# Reading a nanobody interface with trigger factor

The target is the FKBP-type PPIase domain of trigger factor from Anaplasma phagocytophilum.

Target sequence: GDRVTISYRSAFKGKALRGGSAQGFTFVLGKGQLLEQFERQIVGMKKGESKEFKLEFPLDYMAKHFAGKEVDMHVTVERLSVKDEI

Starting nanobody, numbered sequentially along the chain: QVQLVESGGGLVRPGGSLRLSCAASGSDLDIDSMGWYRQAPGKQRELVARIGEDGTANYADSVKGRFTISRDNAKNAVYLQMNSLKPEDTAVYYCNARPITIHLREYWGQGTQVTVSS

A model of the two together, with the target as the first chain:
């Protein structure tokens, strides 16, 4: 999958979440490094594009601090690298 | 980046005890939960015990009443007291840490061998 670098922030009930932001987080699409519904929001975004959406965490989410919460997300794509597998 | 350093494994007779230790180090350590997993030869890695920042612990059924997990939040360290050890507890034990972050990342130690044998 493509390699993507994003920055994001989040809010729960209007307040920033502990651990809910990142700058320059790089991941590979389709490798399970983000919640699937979060990753789907990033698919098709272009470099420099920002998007806002709601993200609902399952009750059994591995990071307990977020489990069961619906958060407001703001995401910016900083870099996109199309990595062709040989 | 978080590095996990395990210690306390070894060889012990059935009915014996061992105490495993694991400390997390690195920058920006904001750890939600820590835990121990084990993998016996030819088997899948399985959860043994996990403890959250608030001290809430969960155990595999096979170890309840024999193993106790504890945590020192100031040191970002997790411990596993293993009592009444059985041959079926023989495995490589891995420390795991899950940071407080939206992206799905967790950290693993290199593992420590526990052997329970007559």
């Amino acid at each position: 999958g493509d390699r993507v670098t994003i920055s994001y922030r989040s809010a729960f009930k209007g307040k920033a979440l502990r651990g809910g932001s990142a700058q320059g987080f790089t991941f590979v699409l389709g490798k399970g490094q983000l919640l699937e519904q979060f990753e789907r929001q990033i698919v098709g975004m272009k470099k420099g594009e920002s998007k806002e959406f709601k993200l609902e965490f399952p009750l059994d989410y591995m990071a307990k601090h977020f489990a069961g919460k619906e958060v407001d997300m703001h995401v910016t794509v900083e870099r996109l690298s199309v990595k062709d597998e040989i | 980046q978080v590095q996990l350093v395990e210690s306390g494994g070894g060889l012990v007779r059935p009915g014996g005890s061992l105490r495993l230790s694991c400390a997390a180090s690195g920058s920006d350590l904001d750890i939600d939960s820590m835990g121990w997993y084990r993998q016996a030869p030819g088997k899948q890695r399985e959860l043994v015990a996990r403890i959250g920042e608030d001290g809430t612990a969960n155990y595999a059924d096979s170890v309840k009443g024999r193993f106790t997990i504890s945590r020192d939040n100031a040191k970002n360290a997790v411990y596993l007291q293993m009592n009444s050890l059985k041959p079926e507890d023989t495995a490589v034990y891995y420390c795991n840490a899950r940071p407080i972050t939206i992206h799905l990342r967790e950290y693993w130690g290199q593992g420590t061998q526990v052997t329970v044998s007559s």

All structures and effects of substitutions described here come from computer predictions, not measurements.

## CDR2 and the middle of CDR3

The binder's Thr56, in CDR2, has no steady contact with the target. What does T56W do?

Prediction: The modelled interface improves, and T56W is carried forward. Trp56 makes no steady contact either, and the binder's Ile102 loses a backbone hydrogen bond to the target's Gly19, so the contacts do not explain the gain.

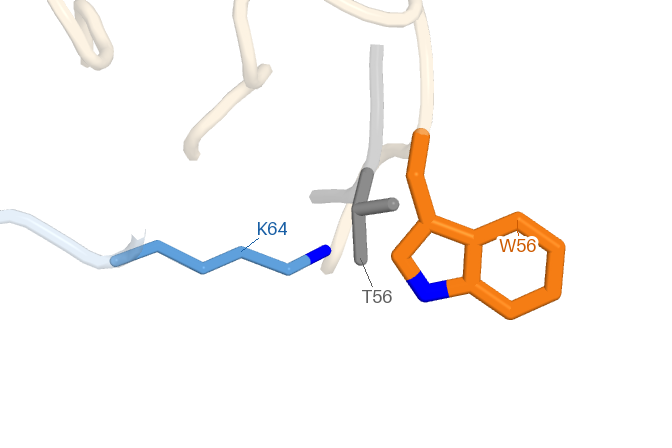
T56W near Lys64, with the old side chain gray, the new one orange and target residues blue. Each close-up shows one of several predicted models, with close polar atoms joined by dashes; only those that persist from model to model count as bonds in the text.

In CDR3, Ile100 packs against the target's Arg18, His65 and Phe66. How does I100P fare?

Prediction: It ranks far worse, and no reliable pose emerges. Proline restricts the backbone and has less reach, so it probably distorts the loop or leaves this patch uncovered.

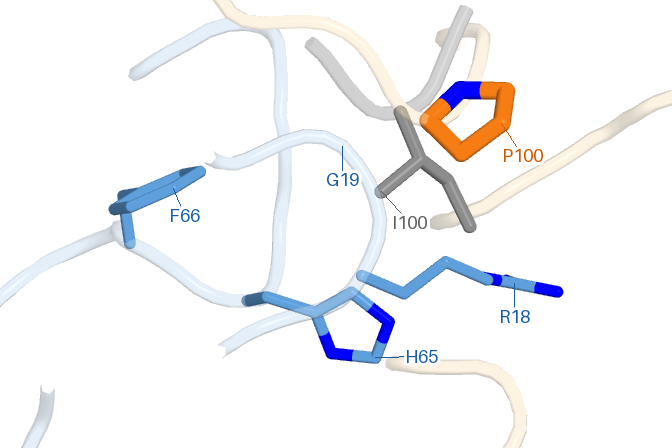
I100P with the target's Arg18, Gly19, His65 and Phe66.

The binder's Ile102 nestles among the target's Tyr8, Gly20, Phe38, Phe57, Phe66 and Met73, while Glu106 grazes the target's Met62. What happens when I102V+E106D shortens both?

Prediction: The modelled interface deteriorates sharply, leaving the binding pose uncertain. Valine may underfill the hydrophobic pocket, but the aspartate could share the blame.

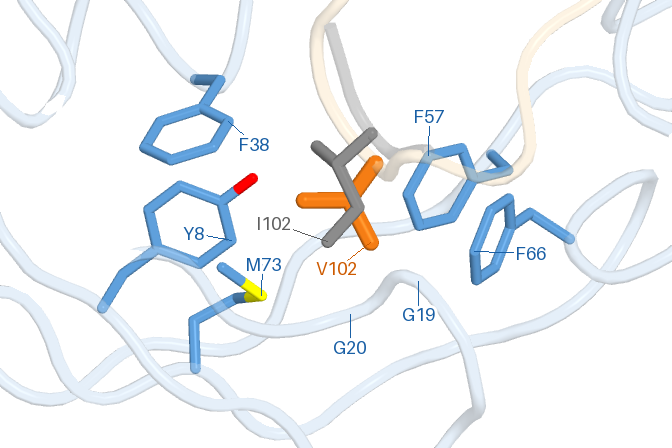
I102V with the target's Tyr8, Phe38, Phe57, Phe66 and Met73.

Thr101 in CDR3 only brushes the target's Tyr8, Gly19, Tyr61, Ala63 and Phe66. Does removing its methyl group with T101S matter?

Prediction: The candidate ranks about the same and is not kept. Ser101 brushes just Gly19, which suggests that the methyl contributes little here.

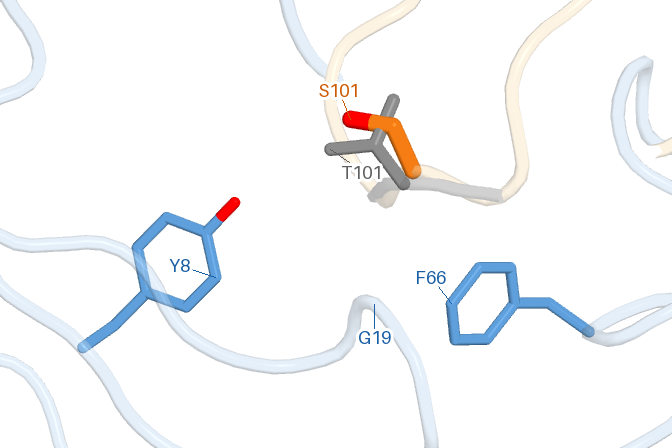
T101S with the target's Tyr8, Gly19 and Phe66.

## CDR3 beside the target's Gln33 and Met62

The binder's Leu104 shares a backbone hydrogen bond with the target's Gln33 and packs against Gln33, Leu34, Leu35 and Tyr61. Ile100 still covers the target's Arg18, His65 and Phe66. What follows from I100M+L104R?

Prediction: The pair is predicted to strengthen binding, and both join Trp56 in the best design so far. Met100 packs against Arg18 and His65. Arg104 keeps the Gln33 bond and much of the packing, and adds hydrogen bonds to the target's backbone at Gly32 and Leu34.

Elsewhere, the binder's Trp56 now rests on the target's Lys64, Arg98 bonds to the target's Met62 backbone, and the His103 backbone bonds to the target's Tyr8. Arginine plausibly suits a site offering both greasy surface and backbone carbonyls, though either substitution could be responsible.

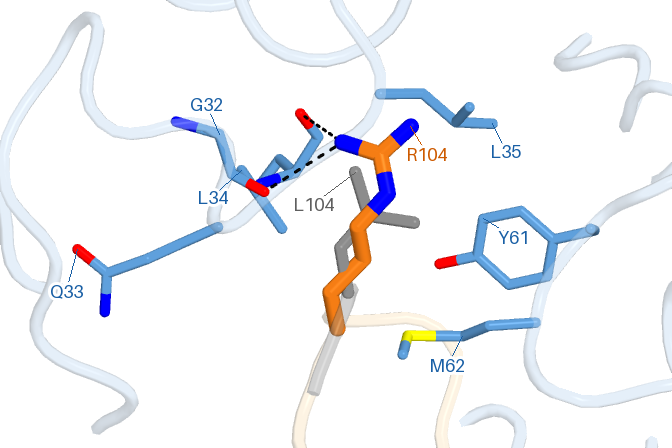
L104R with the target's Gly32 to Leu35, Tyr61 and Met62.

In CDR3, Thr101 lightly touches the target's Gly19, Tyr61, Ala63 and Phe66, and Arg105 skims the target's Met62. What is the effect of T101S+R105D?

Prediction: The predicted effect is negative. Both new residues remain at the fringe, so the contacts offer little explanation. Since T101S alone was neutral in an earlier design, the charge reversal at 105 is the likelier cause.

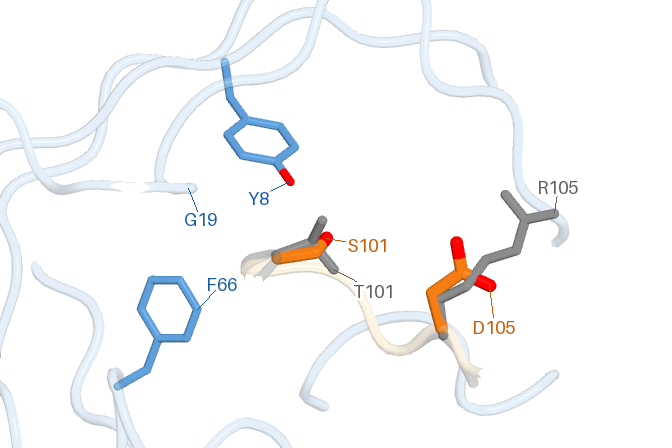
T101S+R105D with the target's Tyr8, Gly19 and Phe66.

The binder's Arg104 hydrogen-bonds along the target's backbone from Gly32 to Leu34. What if R104G removes its side chain?

Prediction: This is expected to hurt. Gly104 merely grazes the target's Met62, and the contacts recently gained by the binder's Trp56, Arg98 and His103 disappear, although its Thr101 gains a backbone bond to the target's Tyr61. The arginine seems to steady the wider interface.

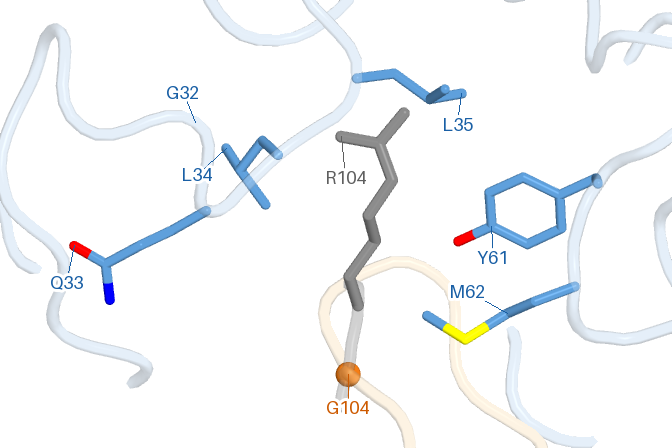
R104G with the target's Gly32 to Leu35, Tyr61 and Met62.

Arg98 in CDR3 packs against the target's Met62 and bonds to its backbone, while Met100 lies on the target's Arg18 and His65. How does R98M+M100Q compare?

Prediction: It ranks far worse, with no dependable pose. Methionine cannot make the arginine's side-chain hydrogen bond, and glutamine makes a packing position polar. Either change might be the cause.

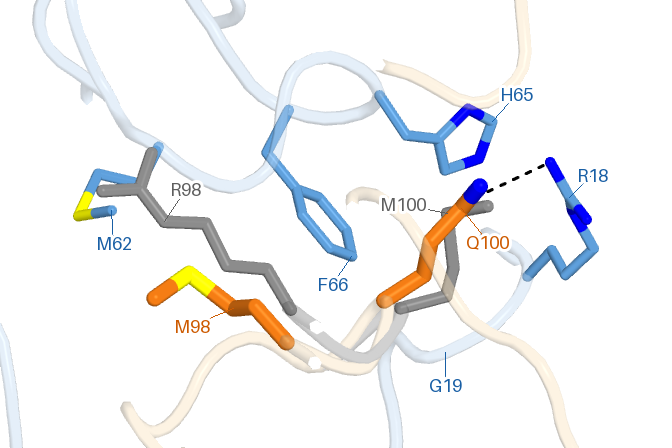
R98M+M100Q with the target's Arg18, Met62, His65 and Phe66.

Now take the binder's Met100, on the target's Arg18 and His65, together with Arg104, along the target's Gly32 to Leu35. What does M100I+R104I bring?

Prediction: It is predicted to weaken binding. Ile100 reaches the target's Phe66, and Ile104 keeps the Gln33 backbone bond and similar packing. However, the bonds to Gly32 and Leu34 vanish, as do the binder's Trp56 contact and Arg98 hydrogen bond. Together with R104G, this suggests that arginine's polar tip matters.

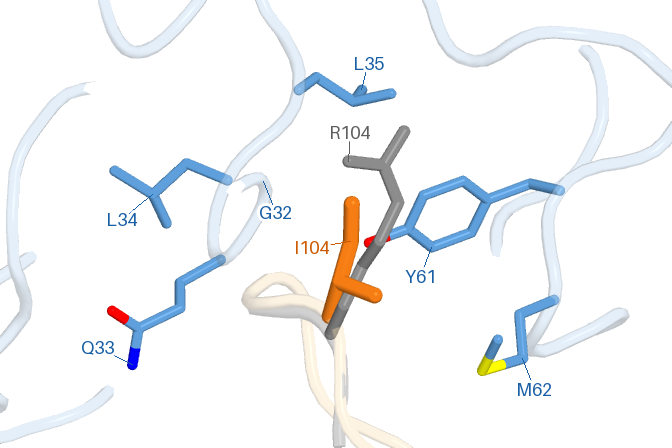
R104I with the target's Gly32 to Leu35, Tyr61 and Met62.

## Contacts across the CDRs

Asp30 in CDR1 forms a salt bridge with the target's Arg18. His103 in CDR3 hydrogen-bonds to the target's Tyr8 and packs against Phe25. What comes of the more hydrophobic D30F+H103M?

Prediction: The modelled interface deteriorates greatly. Phe30 lies on the target's Arg18 and Gly19 without a salt bridge. Met103 packs against the target's Phe25, Gln33 and Leu34, its backbone now bonding to Tyr61, and the Tyr8 bonds are gone. The binder's Ile102 shifts from the target's Gly20 and Phe66 toward Leu34. Lost charge pairing and a displaced loop could both contribute.

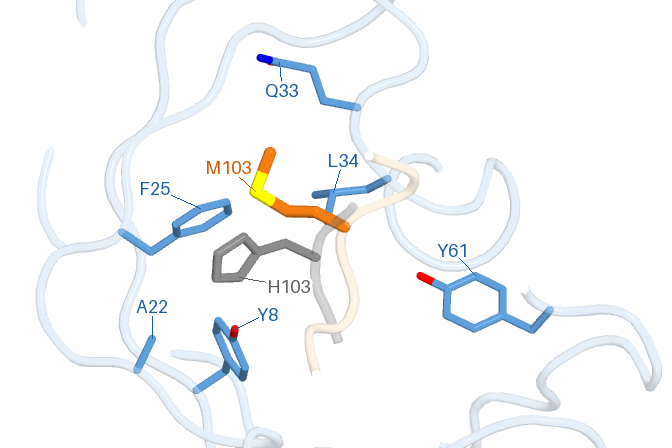
H103M with the target's Tyr8, Phe25, Gln33, Leu34 and Tyr61.

The binder's Trp56 rests on the target's Lys64, and Arg98 holds the target's Met62. How does W56E+R98W turn out?

Prediction: The candidate ranks worse. Glu56 forms a salt bridge with Lys64, and Trp98 packs against the target's Tyr61, Met62 and Ala63. Yet the binder's Ile102 loses its backbone bond to Tyr61, and Arg104 loses its bonds to the target's Gly32 and Gln33. The new contacts may come at the cost of seating CDR3 well.

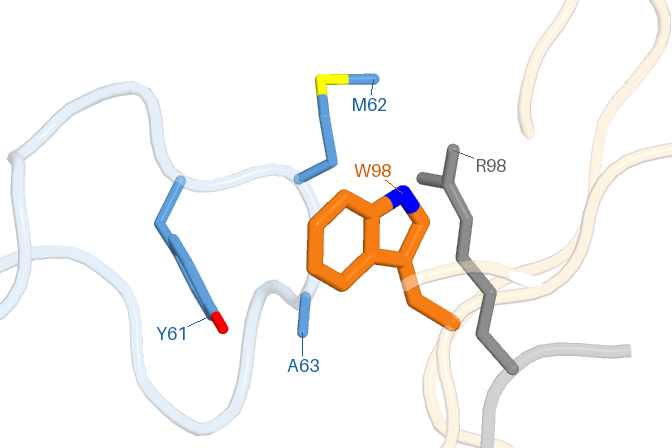
R98W with the target's Tyr61, Met62 and Ala63.

Ile102 in CDR3 fills the target's aromatic pocket as far as Met73, and Glu106 packs against the target's Met62. What about I102V+E106Q?

Prediction: The pair is expected to hurt. Val102 stays in the pocket but misses Met73, and Gln106 only skims Met62. The binder's Arg104 also loses its bonds to the target's Gly32 and Leu34. Both valine candidates fit a preference for fuller packing, though neither tests I102V alone.

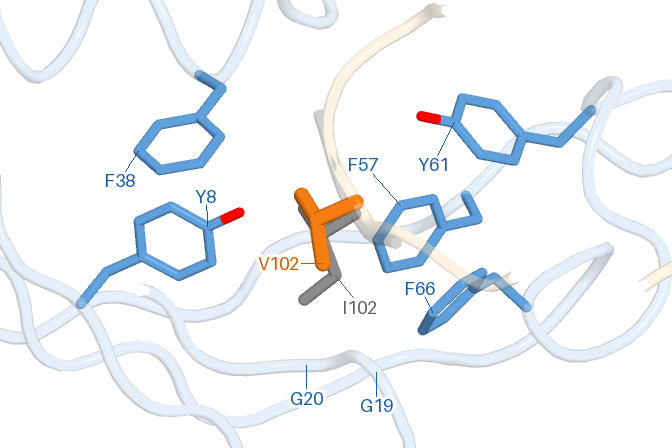
I102V with the target's Tyr8, Phe38, Phe57, Tyr61 and Phe66.

The binder's His103 bonds to the target's Tyr8 and leans on Phe25, while Arg105 grazes the target's Met62. Where does H103Y+R105K land?

Prediction: The predicted effect is positive, and both substitutions enter the best design so far. Tyr103 packs against Phe25 without the Tyr8 bonds, and Lys105 stays peripheral. The binder's Arg98 also loses its hydrogen bond to Met62. A larger aromatic ring may suit Phe25, but the contacts show no clear gain, and neither change is isolated.

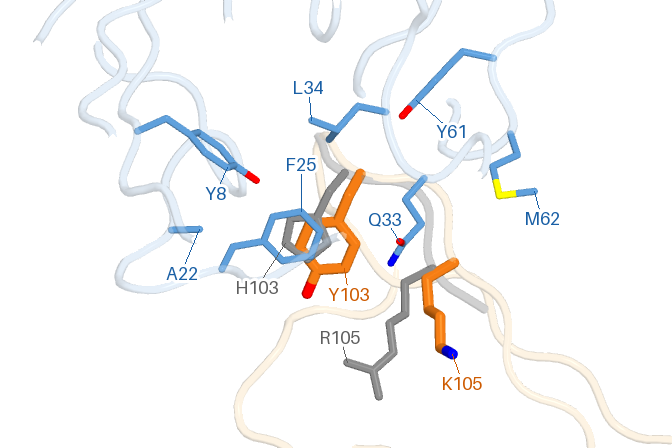
H103Y+R105K with the target's Tyr8, Phe25 and Met62.

Trp56 in CDR2 packs against the target's Lys64, and Thr101 in CDR3 brushes the target's Gly19, Tyr61, Ala63 and Phe66. What does W56E+T101N do?

Prediction: It is predicted to weaken binding greatly, and the pose becomes unreliable. Losing the tryptophan may be costly, as both Glu56 candidates suggest, or asparagine may fit poorly where the smaller serine was tolerated.

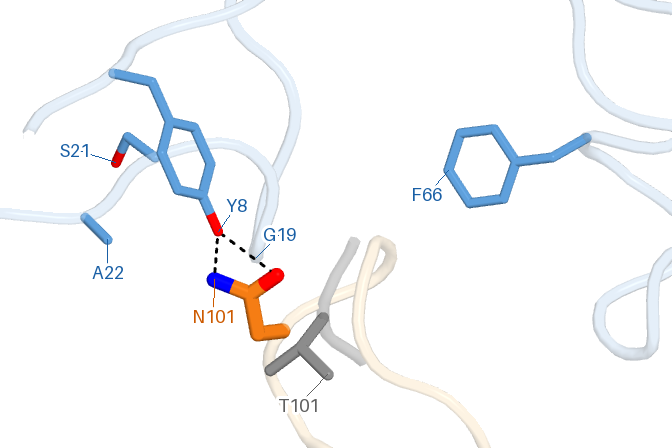
T101N with the target's Tyr8, Gly19, Ser21, Ala22 and Phe66.

## Acidic residues of CDR1 and CDR2

The binder's Glu53, in CDR2, forms a salt bridge with the target's Arg18. What is the result of E53H?

Prediction: The modelled interface deteriorates. His53 makes only glancing contact with Arg18, and the missing negative charge is the likely reason.

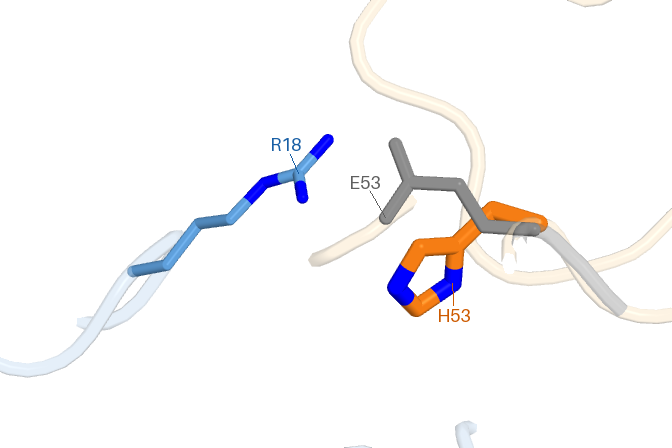
E53H with the target's Arg18.

Asp32 in CDR1 packs against the target's Ala63 and Lys64 and hydrogen-bonds to the backbone of Lys64 and His65. How does D32Q fare?

Prediction: This single substitution ranks far worse, with no trustworthy pose. A short carboxylate is well suited to accepting hydrogen bonds from backbone amides at the start of a helix, and the longer, neutral glutamine probably cannot reproduce that fit.

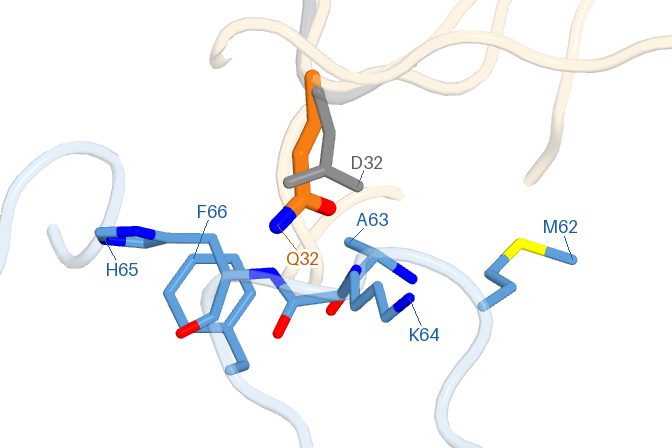
D32Q, overlaid on the earlier design's pose, with the target's Met62 to Phe66.

With the binder's Asp32 on the target's Lys64 and His65 backbone, and Tyr103 against the target's Phe25, what happens under D32P+Y103A?

Prediction: The predicted effect is strongly negative, and no convincing pose is found. Proline has no carboxylate, and alanine has no ring to cover Phe25. Given D32Q, losing the aspartate could be enough, so the cost of Y103A is unknown.

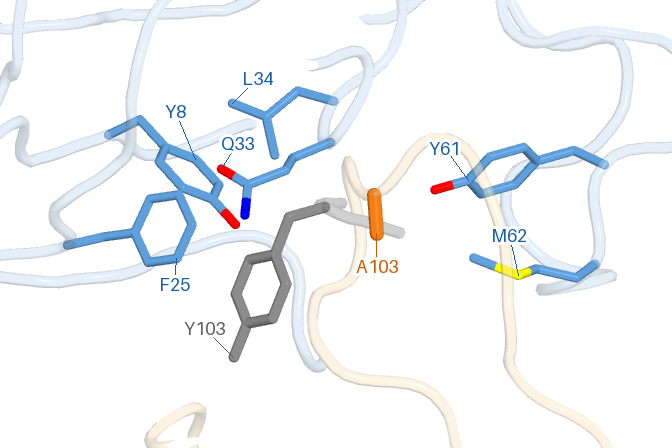
Y103A with the target's Tyr8, Phe25, Gln33, Leu34, Tyr61 and Met62.

## What this target wants from a binder

The best design overall carries T56W+I100M+H103Y+L104R+R105K. It ranks far better than the start and has a confidently predicted interface, although whether it really binds is unknown.

Final sequence: QVQLVESGGGLVRPGGSLRLSCAASGSDLDIDSMGWYRQAPGKQRELVARIGEDGWANYADSVKGRFTISRDNAKNAVYLQMNSLKPEDTAVYYCNARPMTIYRKEYWGQGTQVTVSS

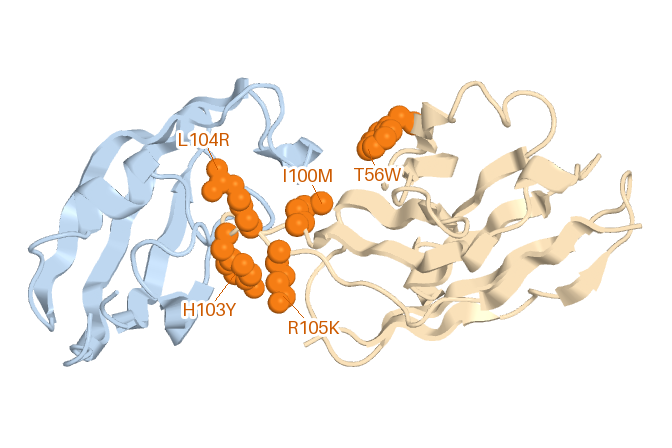
The final complex, with the target pale blue, the binder pale orange and side chains that differ from the start as orange spheres.

The predictions favor a CDR3 that places Ile102 in the target's pocket of Tyr8, Phe38, Phe57, Phe66 and Met73. Around it, they favor a hydrophobic residue such as Met100 over the target's Arg18, His65 and Phe66, an aromatic residue at 103 against the target's Phe25, and Arg104 bonding to the target's Gly32 and Leu34 backbone. The binder's Arg98 packs on the target's Met62, and Trp56 on the target's Lys64.

They also favor keeping the binder's acidic residues: Asp32 at the target's Lys64 and His65 backbone, and Glu53 paired with the target's Arg18. Asp30 pairs with that arginine too, though it was never changed alone.

The clearest things to avoid in the binder are proline at 100, glycine at 104, and loss of the carboxylate at 32 or 53. Paired substitutions also caution against valine at 102, glutamate at 56, aspartate at 105 and replacing Arg98.